# Side-chain changes in a nanobody against a Polyporales extracellular lipase

## The starting design and its pose

The starting design was a 116-residue nanobody (VHH) modelled against an extracellular lipase from Polyporales, possibly a single domain of that protein. All structures and effects on binding described here came from computation, and none was measured.

Target sequence: MVQDGQISFYTNAFSPHCHRVHIALEETMADYTLVTIDLLKKPEWYSLKVNPAGKIPAITYGGPKHPPNEPSPDATVLVESMVIVEFLAELFPSSRLLPRDPIHRARARILVSVADSKVVDGFRGFFFAGAPADALFALFEAVQALLPPAGFAVGDGWSIADIAAAPFLVRALMLLEHEIGTYPVGEGRKALEALRGSCSMWRT

Starting binder: QLQLVESGGGLVQAGGSMRLSCAASGTISGFIVGWHRQAPGKQRELVAKISDDRTSYDDSVKGRFTISRDNTKNTVYLQMNSLKVEDTAVYYCAALFDEDELGFYWGQGTQVTVSS

Predicted structure:
Amino acid sequence: MVQDGQISFYTNAFSPHCHRVHIALEETMADYTLVTIDLLKKPEWYSLKVNPAGKIPAITYGGPKHPPNEPSPDATVLVESMVIVEFLAELFPSSRLLPRDPIHRARARILVSVADSKVVDGFRGFFFAGAPADALFALFEAVQALLPPAGFAVGDGWSIADIAAAPFLVRALMLLEHEIGTYPVGEGRKALEALRGSCSMWRT
Amino acid sequence: QLQLVESGGGLVQAGGSMRLSCAASGTISGFIVGWHRQAPGKQRELVAKISDDRTSYDDSVKGRFTISRDNTKNTVYLQMNSLKVEDTAVYYCAALFDEDELGFYWGQGTQVTVSS
């Protein structure tokens, strides 16, 4: 069974967490309704009817078709970006976002765990909270240590591992290029040059 | 959606002063806000940035430009003094916000032209 439930995707294009889910929806070729949520002025119905935490991303799955601002009480609400990504990977096994080989699958989940615990927190620490550049380099090194020299994180195609890390790493490089974050002016471009000189993966 | 609207641009003579405003459609408390500029044929570059507790400036504008914030008006300002012809550019406001959703937004830009 390919897809037997309706999907509504509550998102904002500028969120790396939402970007993870968006990649998974596109890679699985899921049929979904995209619902944009304003991050600064979230509609009251969102926390009342969809996600009491008020966070994005979220999806609703199944139930009779309802307007996105009034999801069916029979629909399942799923939250947390990597929970949603793994759900989509299981719903669409032909996408192979979950590797079939048990060792490859375990390695993919290790990288997901590192991305959620270190990449996300290191991203916040450096760009928002003034953590030193050493923390940023340690973050990229931790991800690099789990990756092969070339190609995808695990196997020969996209997987949950690539989806977990890529949106944050790409945005980190973009923010450094534009000197955005709490760090002093000039430190972003220095860090970017160091990263690009050490690994072609960070050249985006 | 977040809206950042720049205003205050225009024509000014070298040595003059100008103040740009970046008005946000919602609260900017806790945001990192920056002013960037892009001269014709050049890449966009950061000019100044402000977080809740500090400012930082590109060396080319230190001592001449001052970034400030009024959280009650959800507005960030760029005071530009001692303007030079090389300051001519489109000036863009950008905001990085919301440690949970990690949003980043650009404004539409305002033109500043410094004539000799």
């Amino acid at each position: 069974m390919v897809q037997d439930g309706q999907i509504s995707f509550y998102t904002n294009a500028f969120s790396p967490h939402c970007h993870r889910v968006h990649i998974a929806l596109e890679e699985t070729m899921a049929d979904y309704t995209l619902v944009t949520i304003d991050l600064l002025k979230k509609p009251e119905w969102y926390s009342l009817k969809v996600n009491p935490a008020g966070k994005i991303p979220a999806i609703t799955y199944g139930g009779p078709k309802h307007p996105p601002n009034e999801p069916s009480p029979d629909a399942t609400v799923l939250v947390e970006s990597m929970v949603i990504v793994e759900f989509l990977a299981e719903l669409f096994p032909s996408s192979r976002l979950l590797p079939r080989d048990p060792i490859h699958r375990a390695r993919a989940r290790i990288l997901v765990s590192v991305a959620d615990s270190k990449v996300v927190d290191g991203f916040r620490g450096f760009f928002f909270a003034g953590a030193p550049a050493d923390a940023l380099f340690a973050l990229f090194e931790a991800v690099q240590a789990l990756l092969p020299p070339a190609g995808f994180a695990v196997g020969d195609g996209w997987s949950i591992a690539d989806i977990a890390a890529a949106p944050f790493l790409v945005r980190a490089l973009m923010l450094l290029e534009h000197e955005i974050g709490t760090y002093p002016v000039g430190e972003g471009r220095k860090a970017l040059e160091a990263l690009r000189g050490s690994c072609s993966m960070w050249r985006t | 959606q977040l809206q950042l609207v720049e205003s205050g641009g225009g024509l000014v003579q070298a040595g003059g002063s100008m103040r740009l405003s970046c008005a946000a459609s919602g609260t900017i408390s806790g945001f990192i806000v920056g002013w960037h500029r892009q001269a014709p044929g050049k890449q966009r570059e950061l000019v100044a940035k402000i977080s809740d507790d500090r400012t930082s400036y590109d060396d080319s504008v230190k001592g001449r430009f001052t970034i400030s914030r009024d959280n009650t008006k959800n507005t960030v300002y760029l005071q530009m003094n001692s303007l030079k012809v090389e300051d001519t550019a489109v000036y863009y406001c950008a905001a990085l916000f919301d440690e949970d959703e990690l949003g980043f937004y650009w404004g539409q830009g305002t033109q500043v032209t410094v004539s000799s």

Residues are numbered sequentially along each chain, without an antibody numbering scheme. The binder's CDR3 lay across target P16, L39, F123 and F128, and its acidic residues paired with target K42, K55 and R124. CDR2 and nearby framework residues met the target loop running from E179 to V185. CDR1 reached both that loop and target L40, and the binder's N-terminus sat beside target D38.

Each mutant was built from, and compared with, the best design so far, called the reference.

## CDR3 and position 49 of CDR2

Predicted affinity after E101F, in CDR3, was about unchanged. The glutamate had formed a salt bridge with target K42 and hydrogen bonds with S15 and I56, while resting against L39 and I56. Phenylalanine only lay against target S15 and L39. The ring's contact may have offset the lost polar bonds, and the starting design remained the reference.

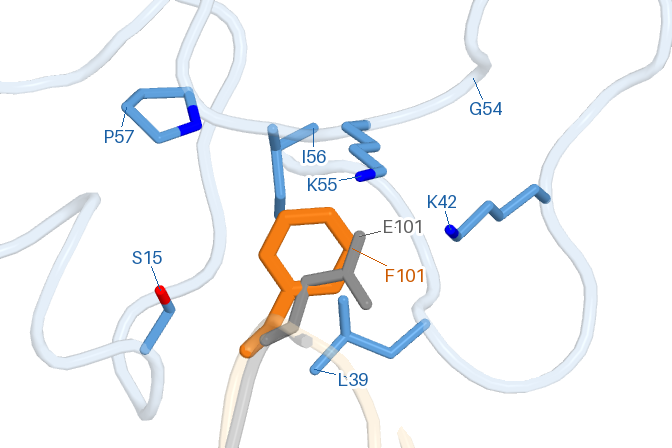
E101F beside target S15, L39, K42 and I56, with the old side chain in gray, the new one in orange and target residues in blue. Here and below, any dashes link polar atoms that lie close in one sampled model; the text counts only contacts that most of the models share.

The K49V mutant, in CDR2, showed far poorer modelled binding. Lysine had hydrogen-bonded to the backbone of target E179, G181 and Y183 and leaned on V185. With valine, the binder could not be placed reliably, so its new contacts were unknown. A short nonpolar side chain cannot donate hydrogen bonds to backbone carbonyls, which probably explains the loss. K49 was retained.

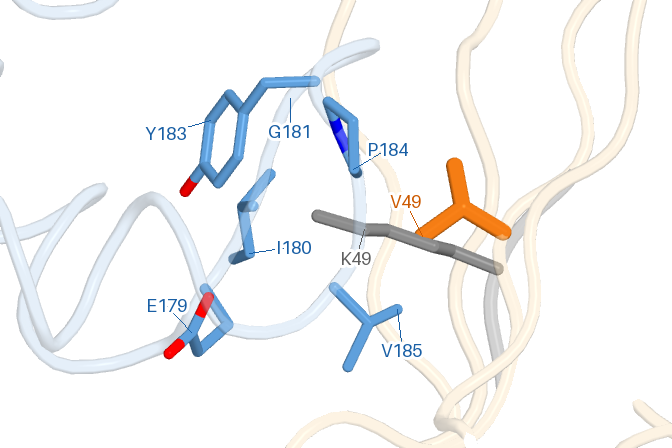
K49V at the target loop containing E179, G181, Y183 and V185.

The predicted binding outlook for D100Q, in CDR3, was neutral. Aspartate had made salt bridges with target K55 and R124, plus backbone hydrogen bonds to H17 and R124. Glutamine only grazed target H17 and K55, and binder E99 lost its backbone bond to target R124. These polar contacts apparently added little net benefit, and the reference stood.

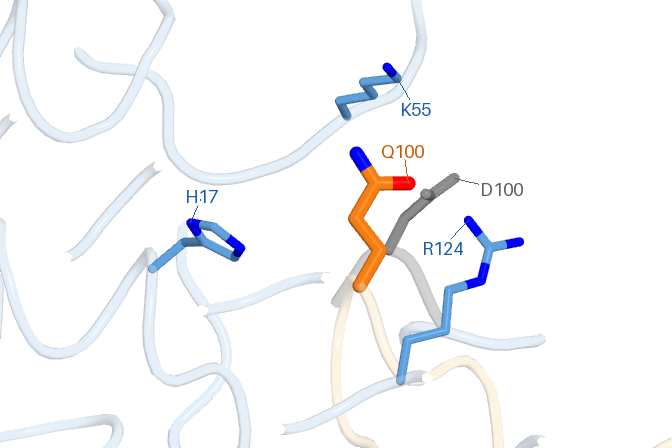
D100Q among target H17, K55 and R124.

D98G, also in CDR3, was a computed improvement on the reference. Aspartate had only skimmed target L39 and F128, and glycine kept just the faint contact with F128. Binder E99 lost its backbone bond to target R124. The contacts did not explain the gain, although glycine may have eased the loop's turn or relieved crowding of negative charges. D98G was carried forward.

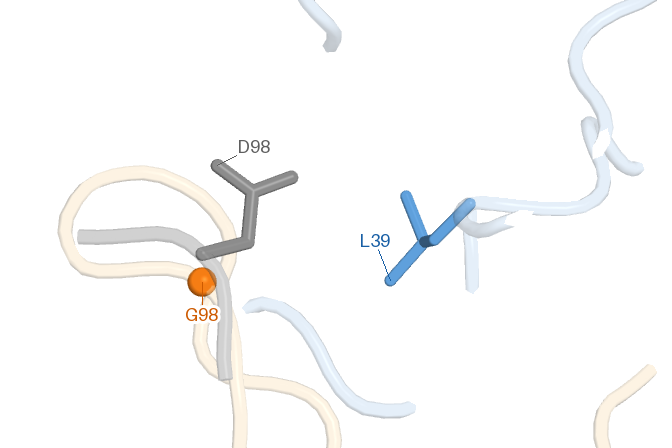
D98G near target L39.

After L96V, near the start of CDR3, expected affinity stayed about the same. Valine sat against target F128 and I180, as leucine had, so the shorter side chain seemed sufficient for this nonpolar patch. Elsewhere, binder H36 lost contact with target I180, binder E99 with target F128, and binder D100 its backbone bond to target H17. The change was not kept.

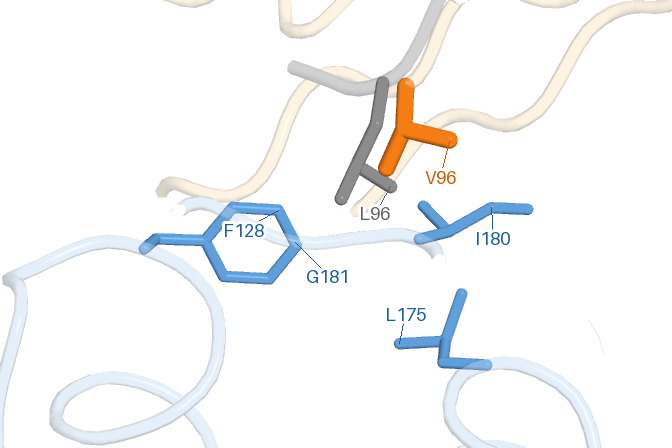
L96V facing target F128, L175 and I180.

The L102E mutant, further along CDR3, had poorer predicted binding and was dropped. Leucine had nestled among target P16, F123 and F128. Glutamate kept those neighbours and added a salt bridge to target R124, but binder D100 lost its bonds to target H17 and K55, and binder E99 left target F128. Placing a charge among nonpolar rings probably cost more than the new bridge returned.

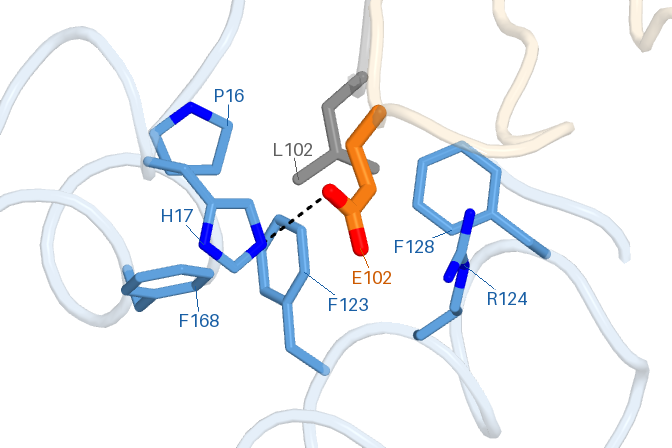
L102E among target P16, F123, R124 and F128.

## CDR1, CDR2 and the target's E179–V185 loop

For Y57W, in CDR2, the modelled outlook was neutral. Tyrosine and tryptophan each made only glancing contact with target V185. The larger ring found no additional target surface at this edge of the interface, and tyrosine stayed.

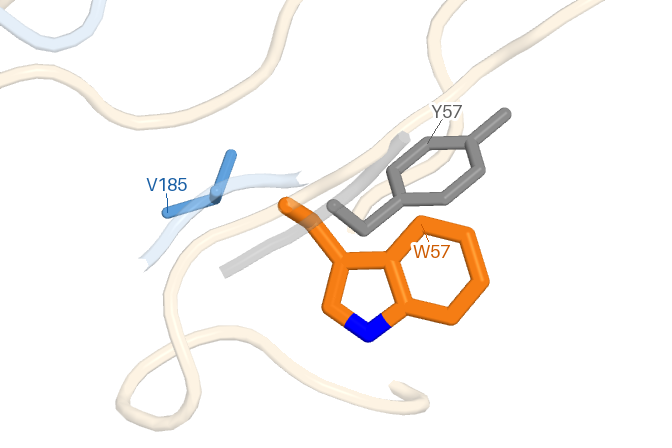
Y57W near target V185.

I32L, in CDR1, was a predicted step back from the reference. Isoleucine had fitted against target F128, G181 and T182. Leucine kept G181 and T182 but exchanged F128 for I180, and binder E99 also lost contact with target F128. Because the two side chains are isomers, the result suggested a preference of shape, with branching near the backbone better suited to this site. I32 was retained.

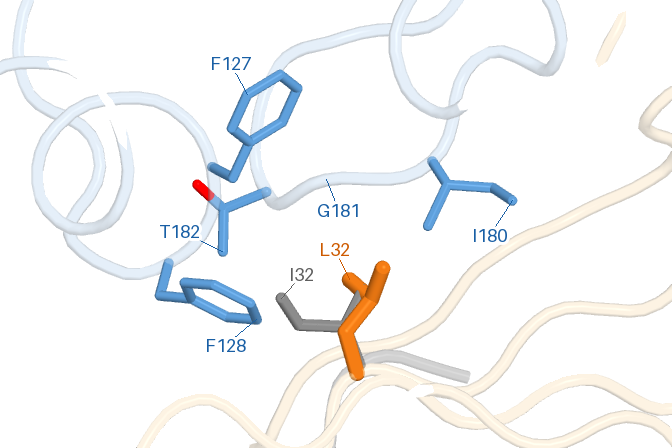
I32L beside target F128, I180, G181 and T182.

Computed affinity fell after D58L, in CDR2, and the change was discarded. Both side chains merely brushed target V185, and the only lost contact was the backbone bond from binder D100 to target H17. The local contacts offered no explanation, though leucine may be unwelcome where it finds so little target surface to bury.

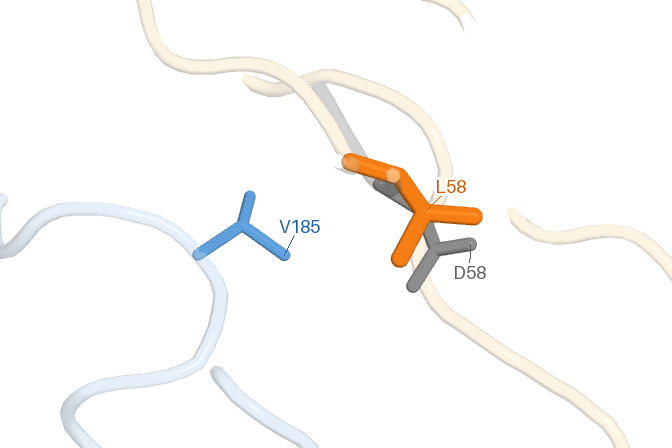
D58L near target V185.

The S56V mutant, also in CDR2, showed weaker binding in the model. Serine had touched target P184 and V185 and hydrogen-bonded to the V185 backbone. Valine kept the packing without the bond, and binder K49 no longer leaned on target V185. New contacts from binder L102, F104 and W106 to target F168, L175 and H178, respectively, did not compensate. The hydroxyl probably mattered, and serine stayed.

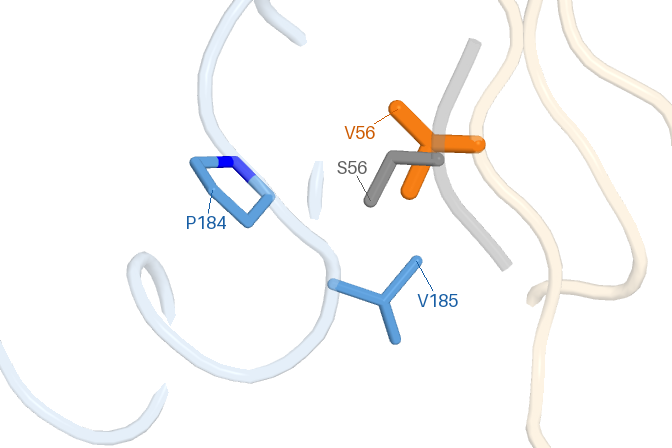
S56V against target P184 and V185.

## The surfaces around target F128 and L40

The computed outlook for L102R, in CDR3, was negative. Arginine left leucine's site among target P16, F123 and F128 and lay against L39 instead. In the altered pose, binder L2, F97 and E99 lost contacts, while binder E101 gained target P16 and binder F104 gained target F14. Together with L102E, this suggested that the site disfavors either charge. Leucine was kept.

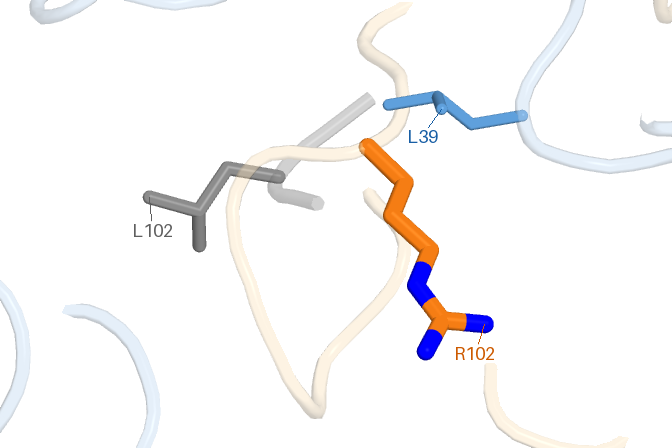
L102R near target L39, with the old binder laid onto the new pose.

F31L, in CDR1, was predicted to be level with the reference. Both side chains rested on target L40, so an aromatic ring did not seem necessary there. Binder S25 gained a backbone hydrogen bond to target K41, and binder L102 and F104 reached target F168 and L175. These additions brought no clear benefit, and the change was not adopted.

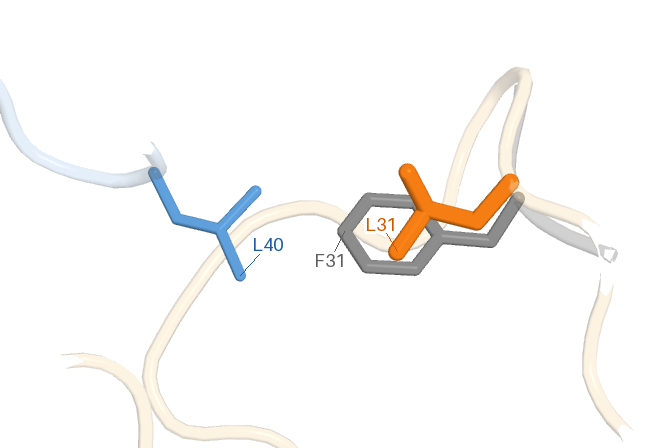
F31L against target L40.

Modelled affinity after L96M, in CDR3, was reduced. Methionine kept leucine's contacts with target F128 and I180 and extended to L175, while binder D100 lost its backbone bond to target H17. That bond had also vanished harmlessly with L96V, making it an unlikely sole cause. The site may prefer a compact, branched side chain to a long, flexible one. L96 stayed.

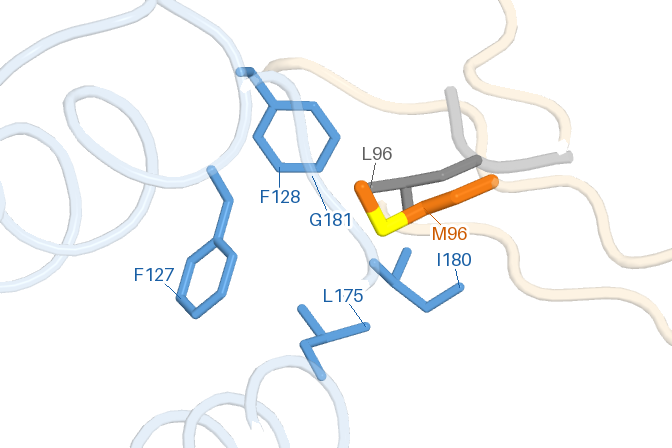
L96M among target F128, L175 and I180.

The E99P mutant, in CDR3, showed far better predicted binding. Glutamate had lain against target F128, and proline pressed against both F128 and R124. Binder D100 lost its bonds to target H17 and K55, and binder E101 stopped packing against target I56. Proline restricts the backbone and removes a charge beside an aromatic ring, and either effect could have helped. This mutant, carrying D98G and E99P, became the reference.

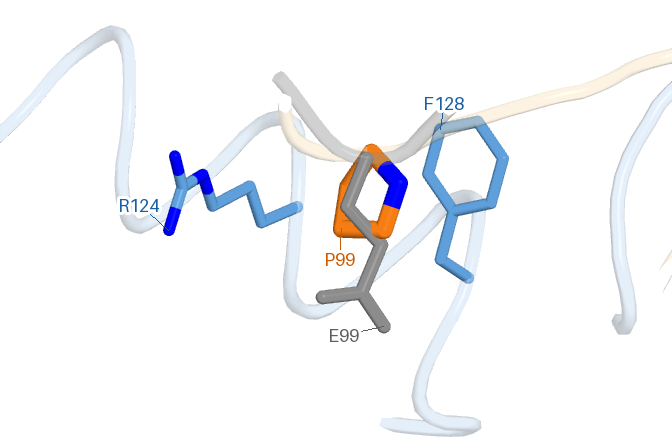
E99P against target R124 and F128.

## The target surface from M174 to V185

The expected effect of S51M, in CDR2, on binding was neutral. Serine had scarcely reached target T182, whereas methionine settled against it. The fuller contact may have been too small to repay the ordering of a flexible side chain, and serine was retained.

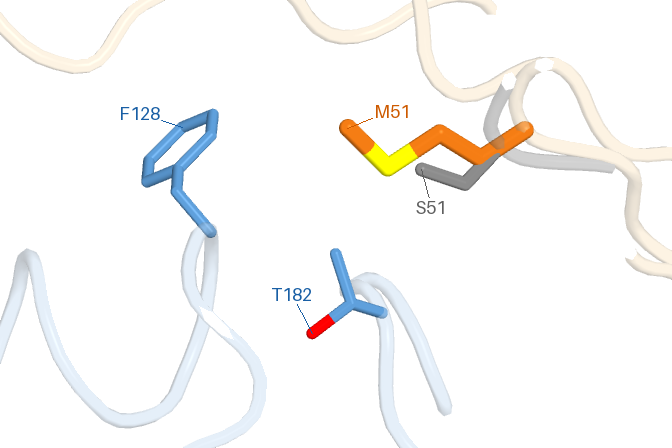
S51M near target F128 and T182.

F104L, in CDR3, was a modelled improvement over the reference. Phenylalanine had contacted target F14 and I180, and leucine kept both while adding M174. The smaller, branched side chain probably fitted this nonpolar surface better than the flat ring. F104L joined D98G and E99P in the new reference.

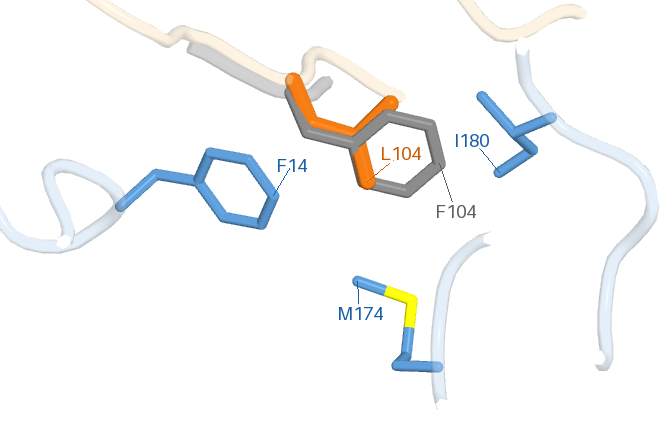
F104L among target F14, M174 and I180.

Predicted affinity after D58S, in CDR2, was essentially unchanged, and the reference stood. Serine, like aspartate, hardly met target V185. Read alongside D58L, this suggested that the negative charge was dispensable and that a small polar residue suited the position better than leucine, although the two mutants came from different references.

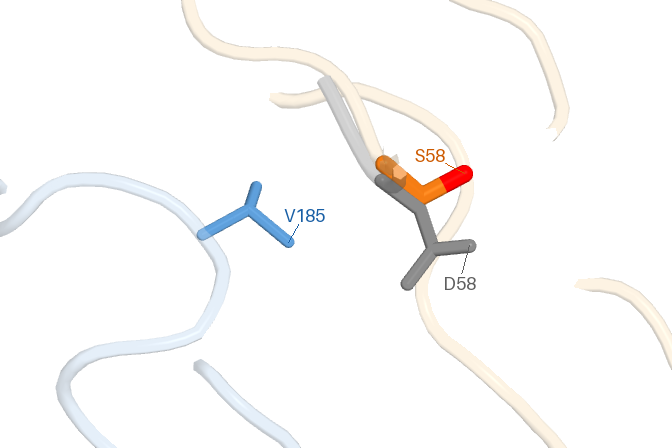
D58S near target V185.

## The resulting complex

The best design carried D98G, E99P and F104L, all in CDR3. Its predicted binding was far better than that of the starting design, and its interface was modelled with confidence.

Final binder: QLQLVESGGGLVQAGGSMRLSCAASGTISGFIVGWHRQAPGKQRELVAKISDDRTSYDDSVKGRFTISRDNTKNTVYLQMNSLKVEDTAVYYCAALFGPDELGLYWGQGTQVTVSS

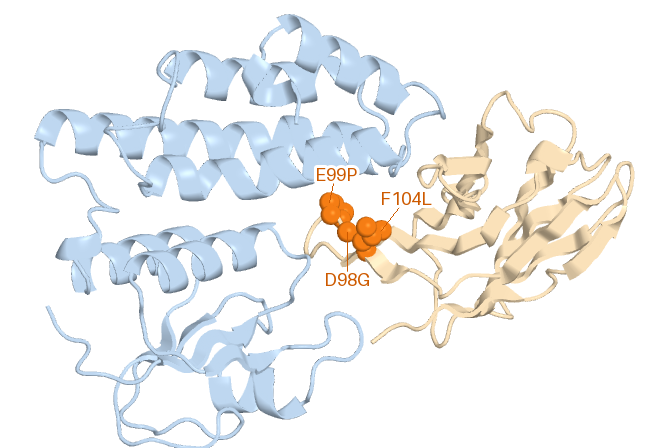
The whole final complex, with the target in pale blue, the binder in pale orange and the side chains changed by D98G, E99P and F104L as orange spheres.

## What this target wants from a binder

The predictions favored well-fitted aliphatic side chains on the target's nonpolar surfaces. Binder L102 suited target P16, F123 and F128, and binder L104 suited target F14, M174 and I180. Leucine or valine served at binder position 96, against target F128 and I180, while isoleucine was preferred at 32.

At the target's E179–V185 loop, they favored side chains able to hydrogen-bond to the backbone, above all binder K49 and also S56. Within CDR3, they favored glycine at 98 and proline at 99 over the original acidic residues. Proline gave the largest gain, though it was tested only with G98 already present.

Binder positions 31, 51, 57, 100 and 101 tolerated the one replacement tried at each, even where salt bridges disappeared. The predictions argued against valine at 49 or 56, either charge at 102, methionine at 96, and leucine at 32 or 58. Extra contacts alone were a poor guide to predicted binding, which appeared to depend more on side-chain shape and on matching the polarity of each site.